# A nanobody against an archaeal HEPN domain protein

The target was the pEK499-p136 HEPN domain-containing protein from Archaea, possibly just one domain of it, and the binder was a 126-residue nanobody.

Target sequence: MTTPIFNKNFSDADKELSIKDIEAVHSIRGRIIHLGSILENLIRIVVTKDLYEKHKKSLQIKSSYNHLSFLDNLIIFVEENKHLADIAEFKTKAEKLWNLYRNVFAHGFVYYERFETDTKDGKYKPINHIVSFNQKSGRFEFMPIHYNTTYFNIANDDFKFVIEWLEKNKYIDKLREIL

Starting nanobody: QVQLVESGGGPVEAGGSLRLSCAASGRTVWNYNLAWFRQAPGKEREFLSVLNQIDESTSIADSVKGRFTMSRDPAKITVYLQMNGLKPEDTAVYYCAAIRLNVYRDYSKPEEYDDWGQGTQVTVSS

Predicted complex (target, then binder):
């Protein structure tokens, strides 16, 4: 990763201290993107191989299988598994992980801003700026989000739930058979 | 854009309780925080509570702190407003609203909100 973006008020000492935090944030970002890619590809492969033709008519899907978004593939996947325990929570957590974590970290960038209230400790609050298109008005709009340790712990717990649900319902085994 | 549908309003006696629901949907719904507002006759919309969709933390207006609580269904994109100890002055139309994630927006200001439900009437009799 290249040089972090700092505002003009950072001293050289503050920049040096902040570089360690940036490395940790990018490590976590890389892990989240990787886990999101596992989820995306598992669902897409299962849907493409087994479920698309089965559910296309009843779900009134107009797009070909190779133009389905992650969320479209998730709809088909959920329909197949609608009778299984915890399917509603699986769906909600998968949607959240995709939209609030994977997409944010895949398409955003990190910009550091100092904590408003505590310069004594040199702590810095990372800001993930997402360059996004406002579809309601057609205007370009930034979506700056502050991520912290609590958010990363929640994301980790949600990924754990989703992966364990997939394993419990034999979808990890199914992926191994397809590959 | 986010579609918002409120339910659970109605008449209630003073001292009673109600739980309002707001079902949120849309392809980008996770890019929004969800909030409750109310509007009494002849008054401006009043901020009540907002839920952070990322960590599920809530902020609640001082005027209703201790009586109103906001929460979320863990399996759905549905938020609730639990209202206890209702008073005649709580009579209003209650709105669910969505505000795009942006740490620089003031989520207590109704003009900052992107999408609104049609509202649900709460009437508290004495």
């Amino acid at each position: 990763m290249t040089t972090p973006i700092f505002n003009k008020n950072f001293s050289d000492a503050d920049k040096e201290l902040s570089i360690k935090d940036i490395e940790a944030v990018h490590s976590i970002r890389g892990r989240i993107i990787h886990l999101g890619s596992i989820l995306e590809n598992l669902i897409r492969i299962v849907v493409t191989k087994d479920l698309y033709e089965k559910h296309k008519k009843s779900l009134q899907i107009k797009s070909s299988y190779n133009h389905l978004s992650f969320l479209d593939n998730l709809i088909i996947f959920v329909e197949e598994n609608k009778h299984l325990a915890d399917i509603a929570e699986f769906k909600t957590k998968a949607e959240k992980l995709w939209n609030l974590y994977r997409n944010v970290f895949a398409h955003g960038f990190v910009y550091y801003e100092r904590f408003e209230t505590d310069t004594k400790d040199g702590k810095y609050k990372p800001i993930n700026h997402i360059v996004s298109f406002n579809q309601k008005s057609g205007r370009f709009e930034f979506m700056p989000i502050h991520y912290n340790t609590t958010y990363f712990n929640i994301a980790n717990d949600d990924f754990k739930f989703v992966i364990e649900w997939l394993e419990k319902n034999k979808y990890i085994d199914k992926l191994r058979e397809i590959l | 854009q986010v579609q918002l549908v409120e339910s659970g309003g109605g008449p209630v006696e003073a001292g009673g309780s109600l739980r309002l629901s707001c079902a949120a949907s849309g392809r980008t719904v996770w890019n929004y925080n969800l909030a409750w507002f109310r509007q009494a006759p002849g008054k401006e919309r009043e901020f009540l509570s907002v839920l952070n969709q990322i960590d599920e933390s809530t902020s609640i207006a001082d005027s209703v702190k201790g009586r109103f609580t906001m929460s979320r269904d863990p399996a759905k994109i549905t938020v609730y407003l639990q209202m206890n100890g209702l008073k005649p002055e709580d009579t209003a139309v209650y709105y669910c609203a969505a505000i795009r994630l942006n740490v620089y927006r003031d989520y207590s200001k109704p003009e900052e909100y992107d999408d609104w439900g049609q509202g649900t009437q709460v009437t508290v009799s004495s």

All structures and binding effects described here were computed, not measured. Numbering is sequential along each chain and follows no antibody scheme.

In the starting model, W30 of CDR1 lay against a target helix, touching T92, E95, K96, N99 and L100. CDR2 gathered around target Y151, while CDR3 ran along the target strand from E141 to I145. Each mutant was compared with the baseline, the best design up to that point.

## 1. I54->G and Y104->H

In CDR2, I54 packed against target L100, Y147 and Y151, its backbone hydrogen-bonding to K96. In CDR3, Y104 bonded to target E113 and touched P144. With both swaps, predicted affinity rose, and the mutant became the baseline.

The G54 backbone bonded to target Y101, and neighbouring Q53 took over the link to K96. H104 kept the tyrosine's contacts and added target F115. Glycine may have let CDR2 settle better, but neither swap was tested alone.

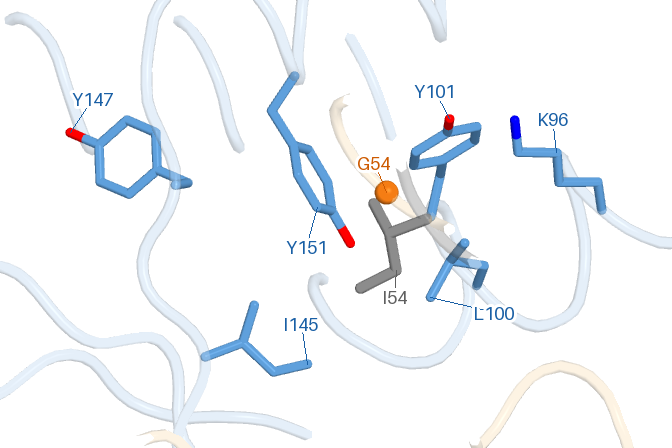
I54->G, with the old side chain gray, the new residue orange and target residues, including K96, L100, Y101 and Y151, blue. In every panel, a dashed line is a polar contact in that particular model; the text goes by what most predictions agree on, which may be fewer bonds.

## 2. S57->K

S57 in CDR2 had no persistent contact with the target. The modelled interface improved with lysine there, and the swap was carried forward.

K57 made no lasting contact either, so the effect was presumably indirect. The binder's R27 backbone gained a hydrogen bond to target N99, and N52 one to Y151, while W30 let go of N99 and L100, and G54 of Y101.

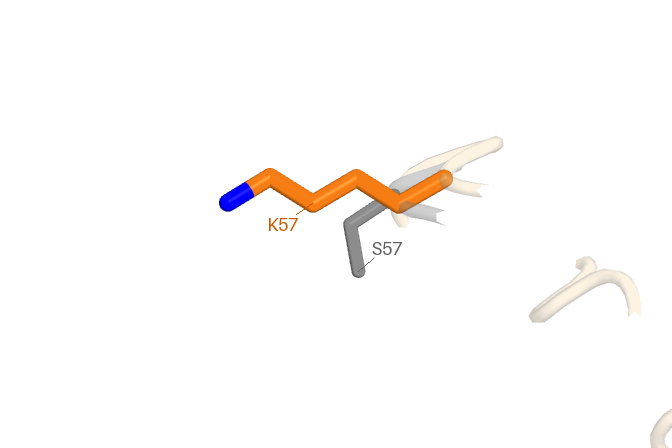
S57->K, with no target residue near enough to be drawn.

## 3. T28->N and N52->S

T28 in CDR1 had no stable partner, whereas N52 in CDR2 hydrogen-bonded to target Y151. Predicted affinity fell sharply.

Neither new residue held the target, and binder R27 lost S69, L71 and D72. Serine was probably too short to reach Y151, though the swap beside R27 could have mattered as much.

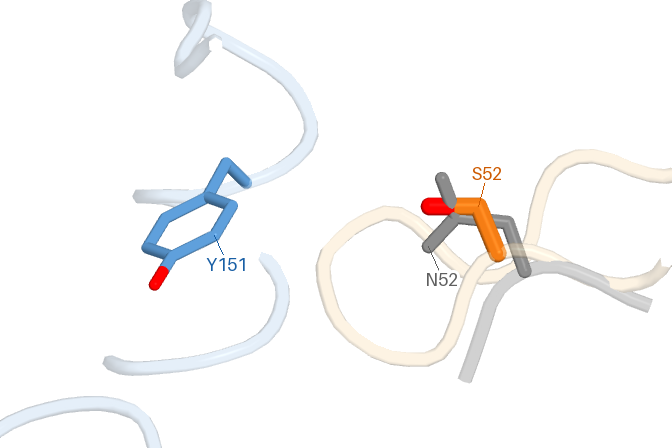
N52->S beside target Y151.

## 4. N102->V and H104->M

In CDR3, N102 bonded to the backbone of target F142 and touched M143. H104 bonded to target E113 and rested against F142 and P144. The modelled interface deteriorated badly.

No reliable binding pose emerged. Both swaps removed hydrogen-bonding side chains, which plausibly loosened the loop's hold.

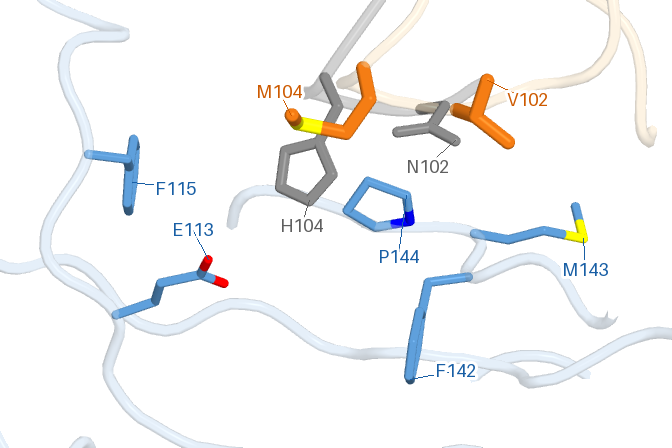
N102->V and H104->M near target E113, F142, M143 and P144.

## 5. G54->M and E56->V

G54 only grazed the target around L100 and Y151, while E56, also in CDR2, formed a salt bridge with target K96 and touched I154. The pair was expected to reduce affinity greatly.

The nanobody could not be placed with confidence. Methionine may have crowded the loop, and valine could not supply the charge opposite K96.

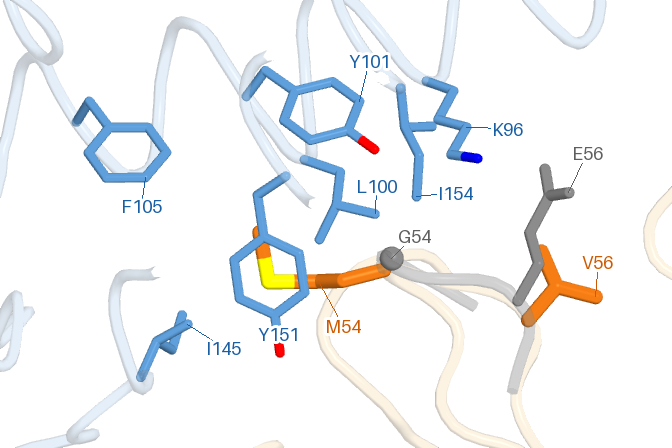
G54->M and E56->V among target K96, L100, Y151 and I154.

## 6. W30->F and E56->T

W30 covered target T92, E95 and K96, and E56 paired with that same lysine. Predicted affinity dropped steeply.

There was no dependable pose to inspect. A smaller ring and a missing charge may have weakened the hold on K96 from both sides.

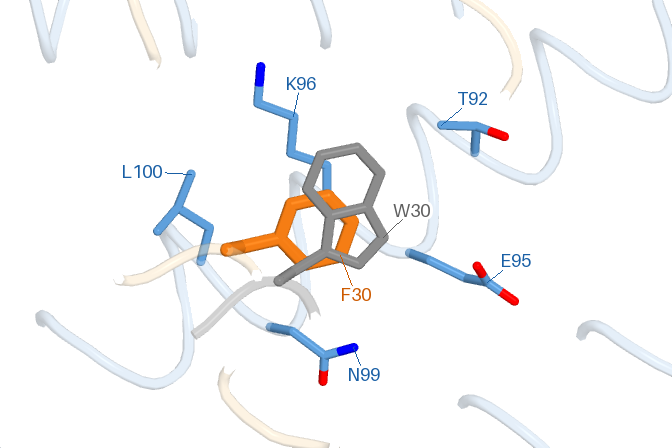
W30->F against target T92, E95 and K96.

## 7. W30->T and D55->T

W30 lay on the target helix from T92 to K96, and D55 in CDR2 packed against target T150 and Y151. The modelled interface deteriorated severely.

Again the pose was uncertain. Threonine offers little of tryptophan's broad surface, a likely cost, although the swap at 55 could also have contributed.

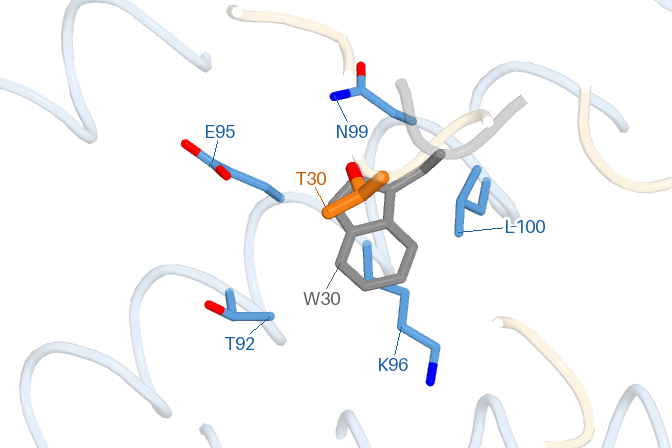
W30->T facing target T92, E95 and K96.

## 8. V103->D

V103 in CDR3 touched target F115 and P144, with a backbone-to-backbone hydrogen bond to the latter. Predicted affinity was essentially unchanged, and the baseline stayed.

D103 kept that bond and added hydrogen bonds to target H129 and the H146 backbone. These perhaps only repaid the cost of stripping water from a carboxylate.

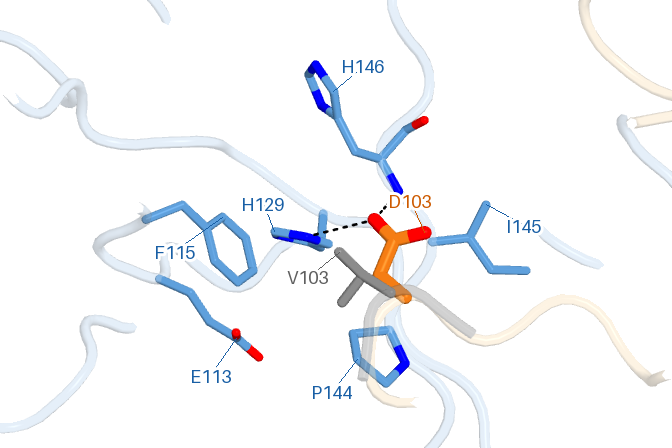
V103->D near target F115, H129, P144 and H146.

## 9. G54->V

G54 sat in light contact with target K96, L100, Y101, Y151 and I154. This single swap was expected to reduce affinity substantially.

V54 packed against target L100 and Y151, but the binder's Q53 lost its bond to K96, and R27 lost L71 and N99. A side chain here seemed to shift the nanobody at the expense of other contacts, which would also fit the gain when isoleucine was removed.

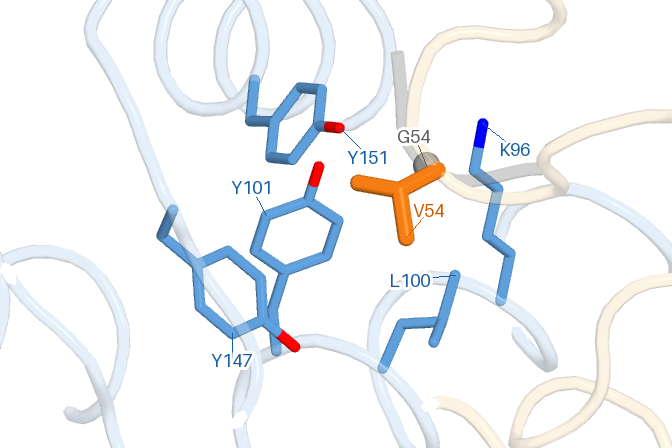
G54->V near target K96, L100, Y101 and Y151.

## 10. R27->T and L101->W

R27 in CDR1 formed a salt bridge with target D72, hydrogen-bonded to S69 and N99, and touched L71. L101 in CDR3 rested on target I145. Predicted affinity fell a long way.

W101 spread onto target L100 and M143, but T27 held nothing, and binder N52 lost its bond to Y151. The extra packing probably could not replace the arginine, and the bulky ring may itself have been disruptive.

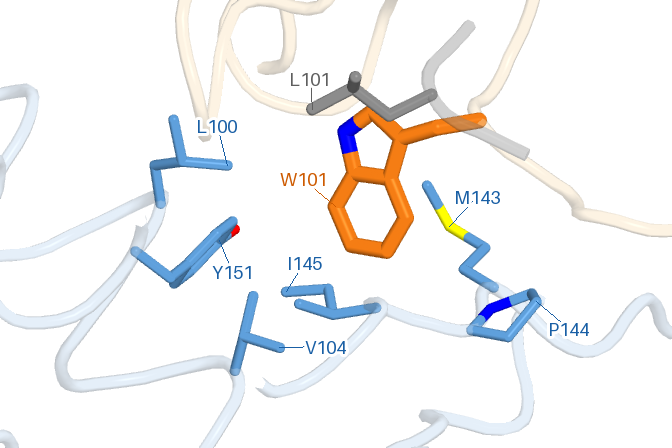
L101->W near target L100, M143 and I145.

## 11. V103->D and S108->R

V103 lay against target F115 and P144, while S108, further along CDR3, had no regular partner. The modelled interface improved, and both swaps entered the baseline.

D103 bonded to target H129 and formed a salt bridge with R114, despite sitting near the like-charged E113. R108 made no sustained contact. Since V103->D alone had been neutral, the arginine appeared to tip the balance, perhaps through loop shape or overall charge.

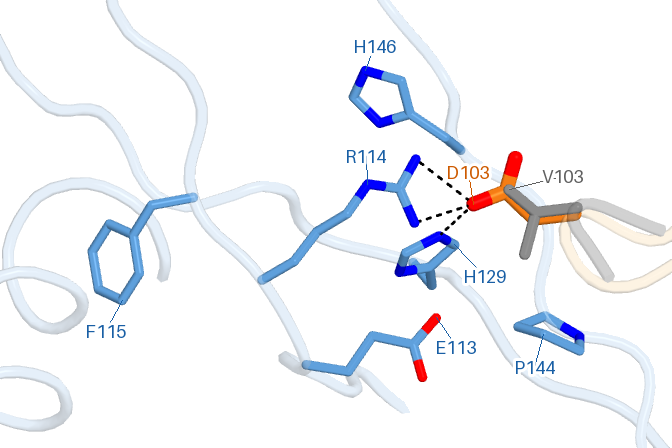
V103->D near target E113, R114, H129 and P144.

## 12. D55->Y

D55 now hydrogen-bonded to target N148 as well as touching T150 and Y151. Predicted affinity fell with tyrosine in its place.

Y55 kept that packing and bonded to the target backbone at H146 and N148, but binder R27 and N31 both lost N99. Accommodating the ring may have pulled CDR1 out of position.

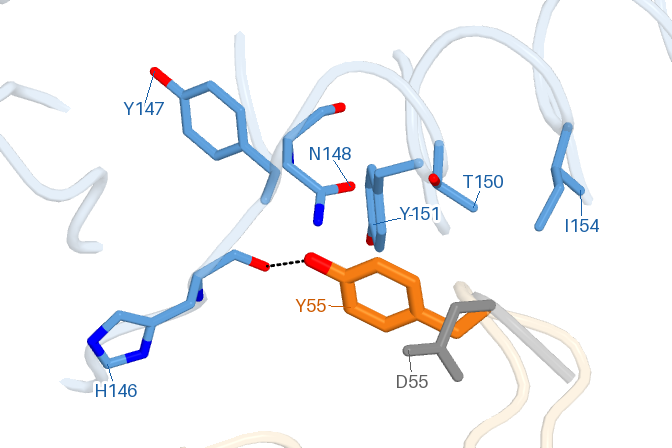
D55->Y near target H146, N148, T150 and Y151.

## 13. G54->S and E56->V

G54 skimmed the target near L100, and E56 held K96 and I154. The modelled interface deteriorated markedly.

No trustworthy pose was found. Every mutant lacking E56 had fared this way, which suggested that its salt bridge mattered, though each also carried another swap.

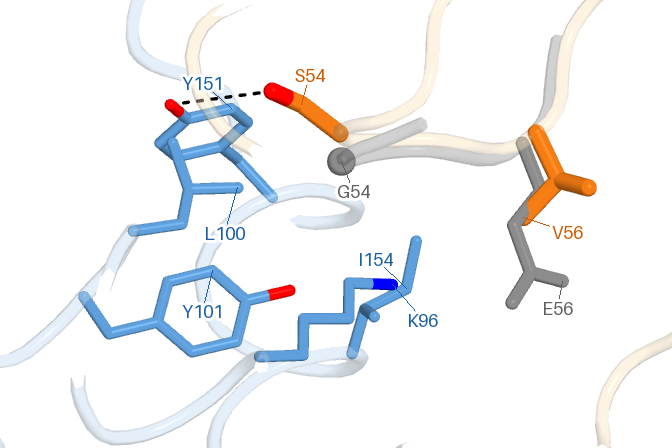
G54->S and E56->V near target K96, L100, Y151 and I154.

## 14. T28->V and R105->Q

T28 just brushed target N99, and R105 in CDR3 formed a salt bridge with target E141. Together the swaps were expected to reduce affinity considerably.

Neither replacement kept a contact, and binder N102 also lost its bond to E141. Removing the positive charge was the likelier cause.

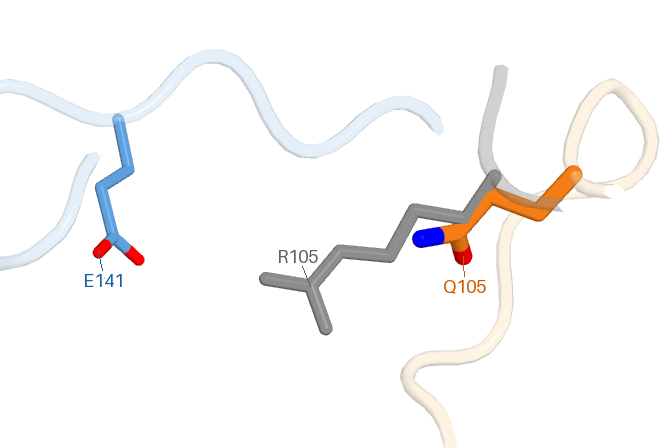
R105->Q opposite target E141.

## 15. N52->F and H104->W

N52 hydrogen-bonded to target Y151, and H104 to target E113. Predicted affinity fell heavily.

F52 found no steady partner, while W104 packed against target H129, F142 and P144 without bonding to E113. Both sites seemed to value a well-placed polar group over more aromatic surface.

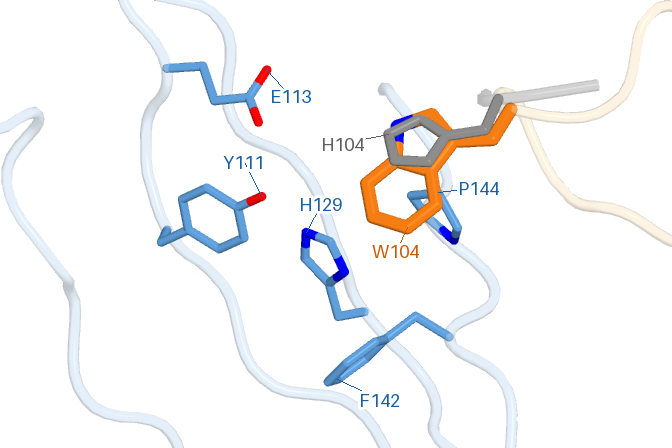
H104->W among target E113, H129, F142 and P144.

## 16. N31->E and R105->Y

N31 in CDR1 touched target N99 and bonded to its backbone, while R105 paired with target E141. The modelled interface deteriorated.

Y105 still hydrogen-bonded to E141, perhaps softening the loss of charge. E31 only skirted target N134 and M143, and binder R27 lost several contacts. Unlike asparagine, glutamate cannot donate a side-chain hydrogen bond to a backbone carbonyl.

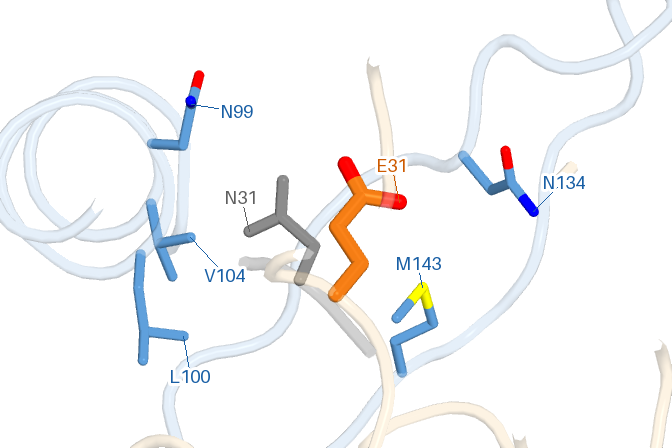
N31->E near target N99, N134 and M143.

## 17. R27->K and N52->L

R27 engaged target S69, L71, D72 and N99, and N52 bonded to Y151. The result was a large fall in predicted affinity.

The model gave no credible pose. Lysine kept the charge but may have lacked arginine's reach and hydrogen-bonding geometry, while leucine could not bond to the tyrosine hydroxyl.

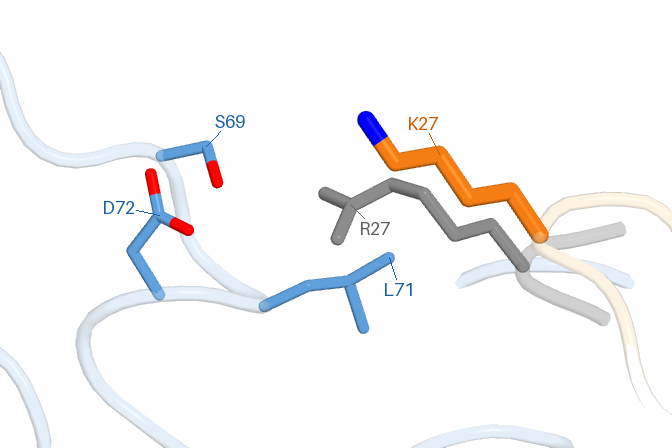
R27->K near target S69, L71 and D72.

## The final design and what the target wants

Mutant 11 was the best overall, carrying I54->G, S57->K, V103->D, Y104->H and S108->R. Its interface was modelled with confidence, and its predicted affinity was far above that of the starting design.

Final nanobody: QVQLVESGGGPVEAGGSLRLSCAASGRTVWNYNLAWFRQAPGKEREFLSVLNQGDEKTSIADSVKGRFTMSRDPAKITVYLQMNGLKPEDTAVYYCAAIRLNDHRDYRKPEEYDDWGQGTQVTVSS

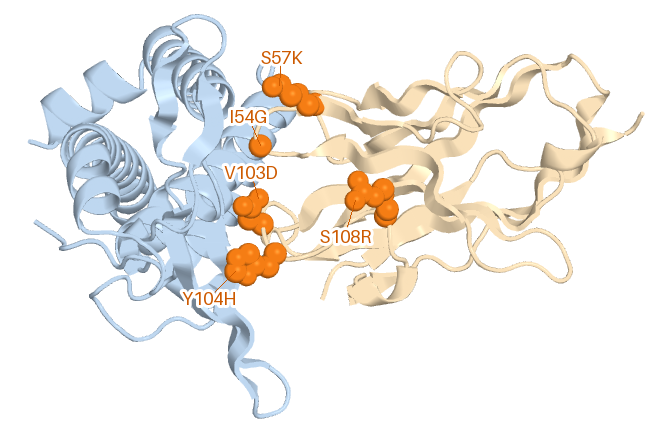
The final complex, with the target pale blue, the binder pale orange and side chains that differ from the start as orange spheres.

The predictions favor a binder that spans the target's helices and the neighbouring strand with well-matched polar groups. In CDR1, that means arginine at 27 for target D72, tryptophan at 30 over T92 to K96, and asparagine at 31 for N99. In CDR2, they favor asparagine at 52 for target Y151, glycine at 54, aspartate at 55 by N148, and glutamate at 56 opposite K96.

CDR3 did best with a backbone bond from 103 to target P144, asparagine at 102 and arginine at 105 around E141, and histidine at 104 for E113. Aspartate at 103 was favored only alongside R108, and both R108 and K57 appeared to help without a steady contact.

The models argue against a side chain at 54, a bulky ring at 55, and trading hydrogen bonds or salt bridges for hydrophobic surface. The preferences at 54 and 55 were supported by single swaps; most others came from pairs and are less certain.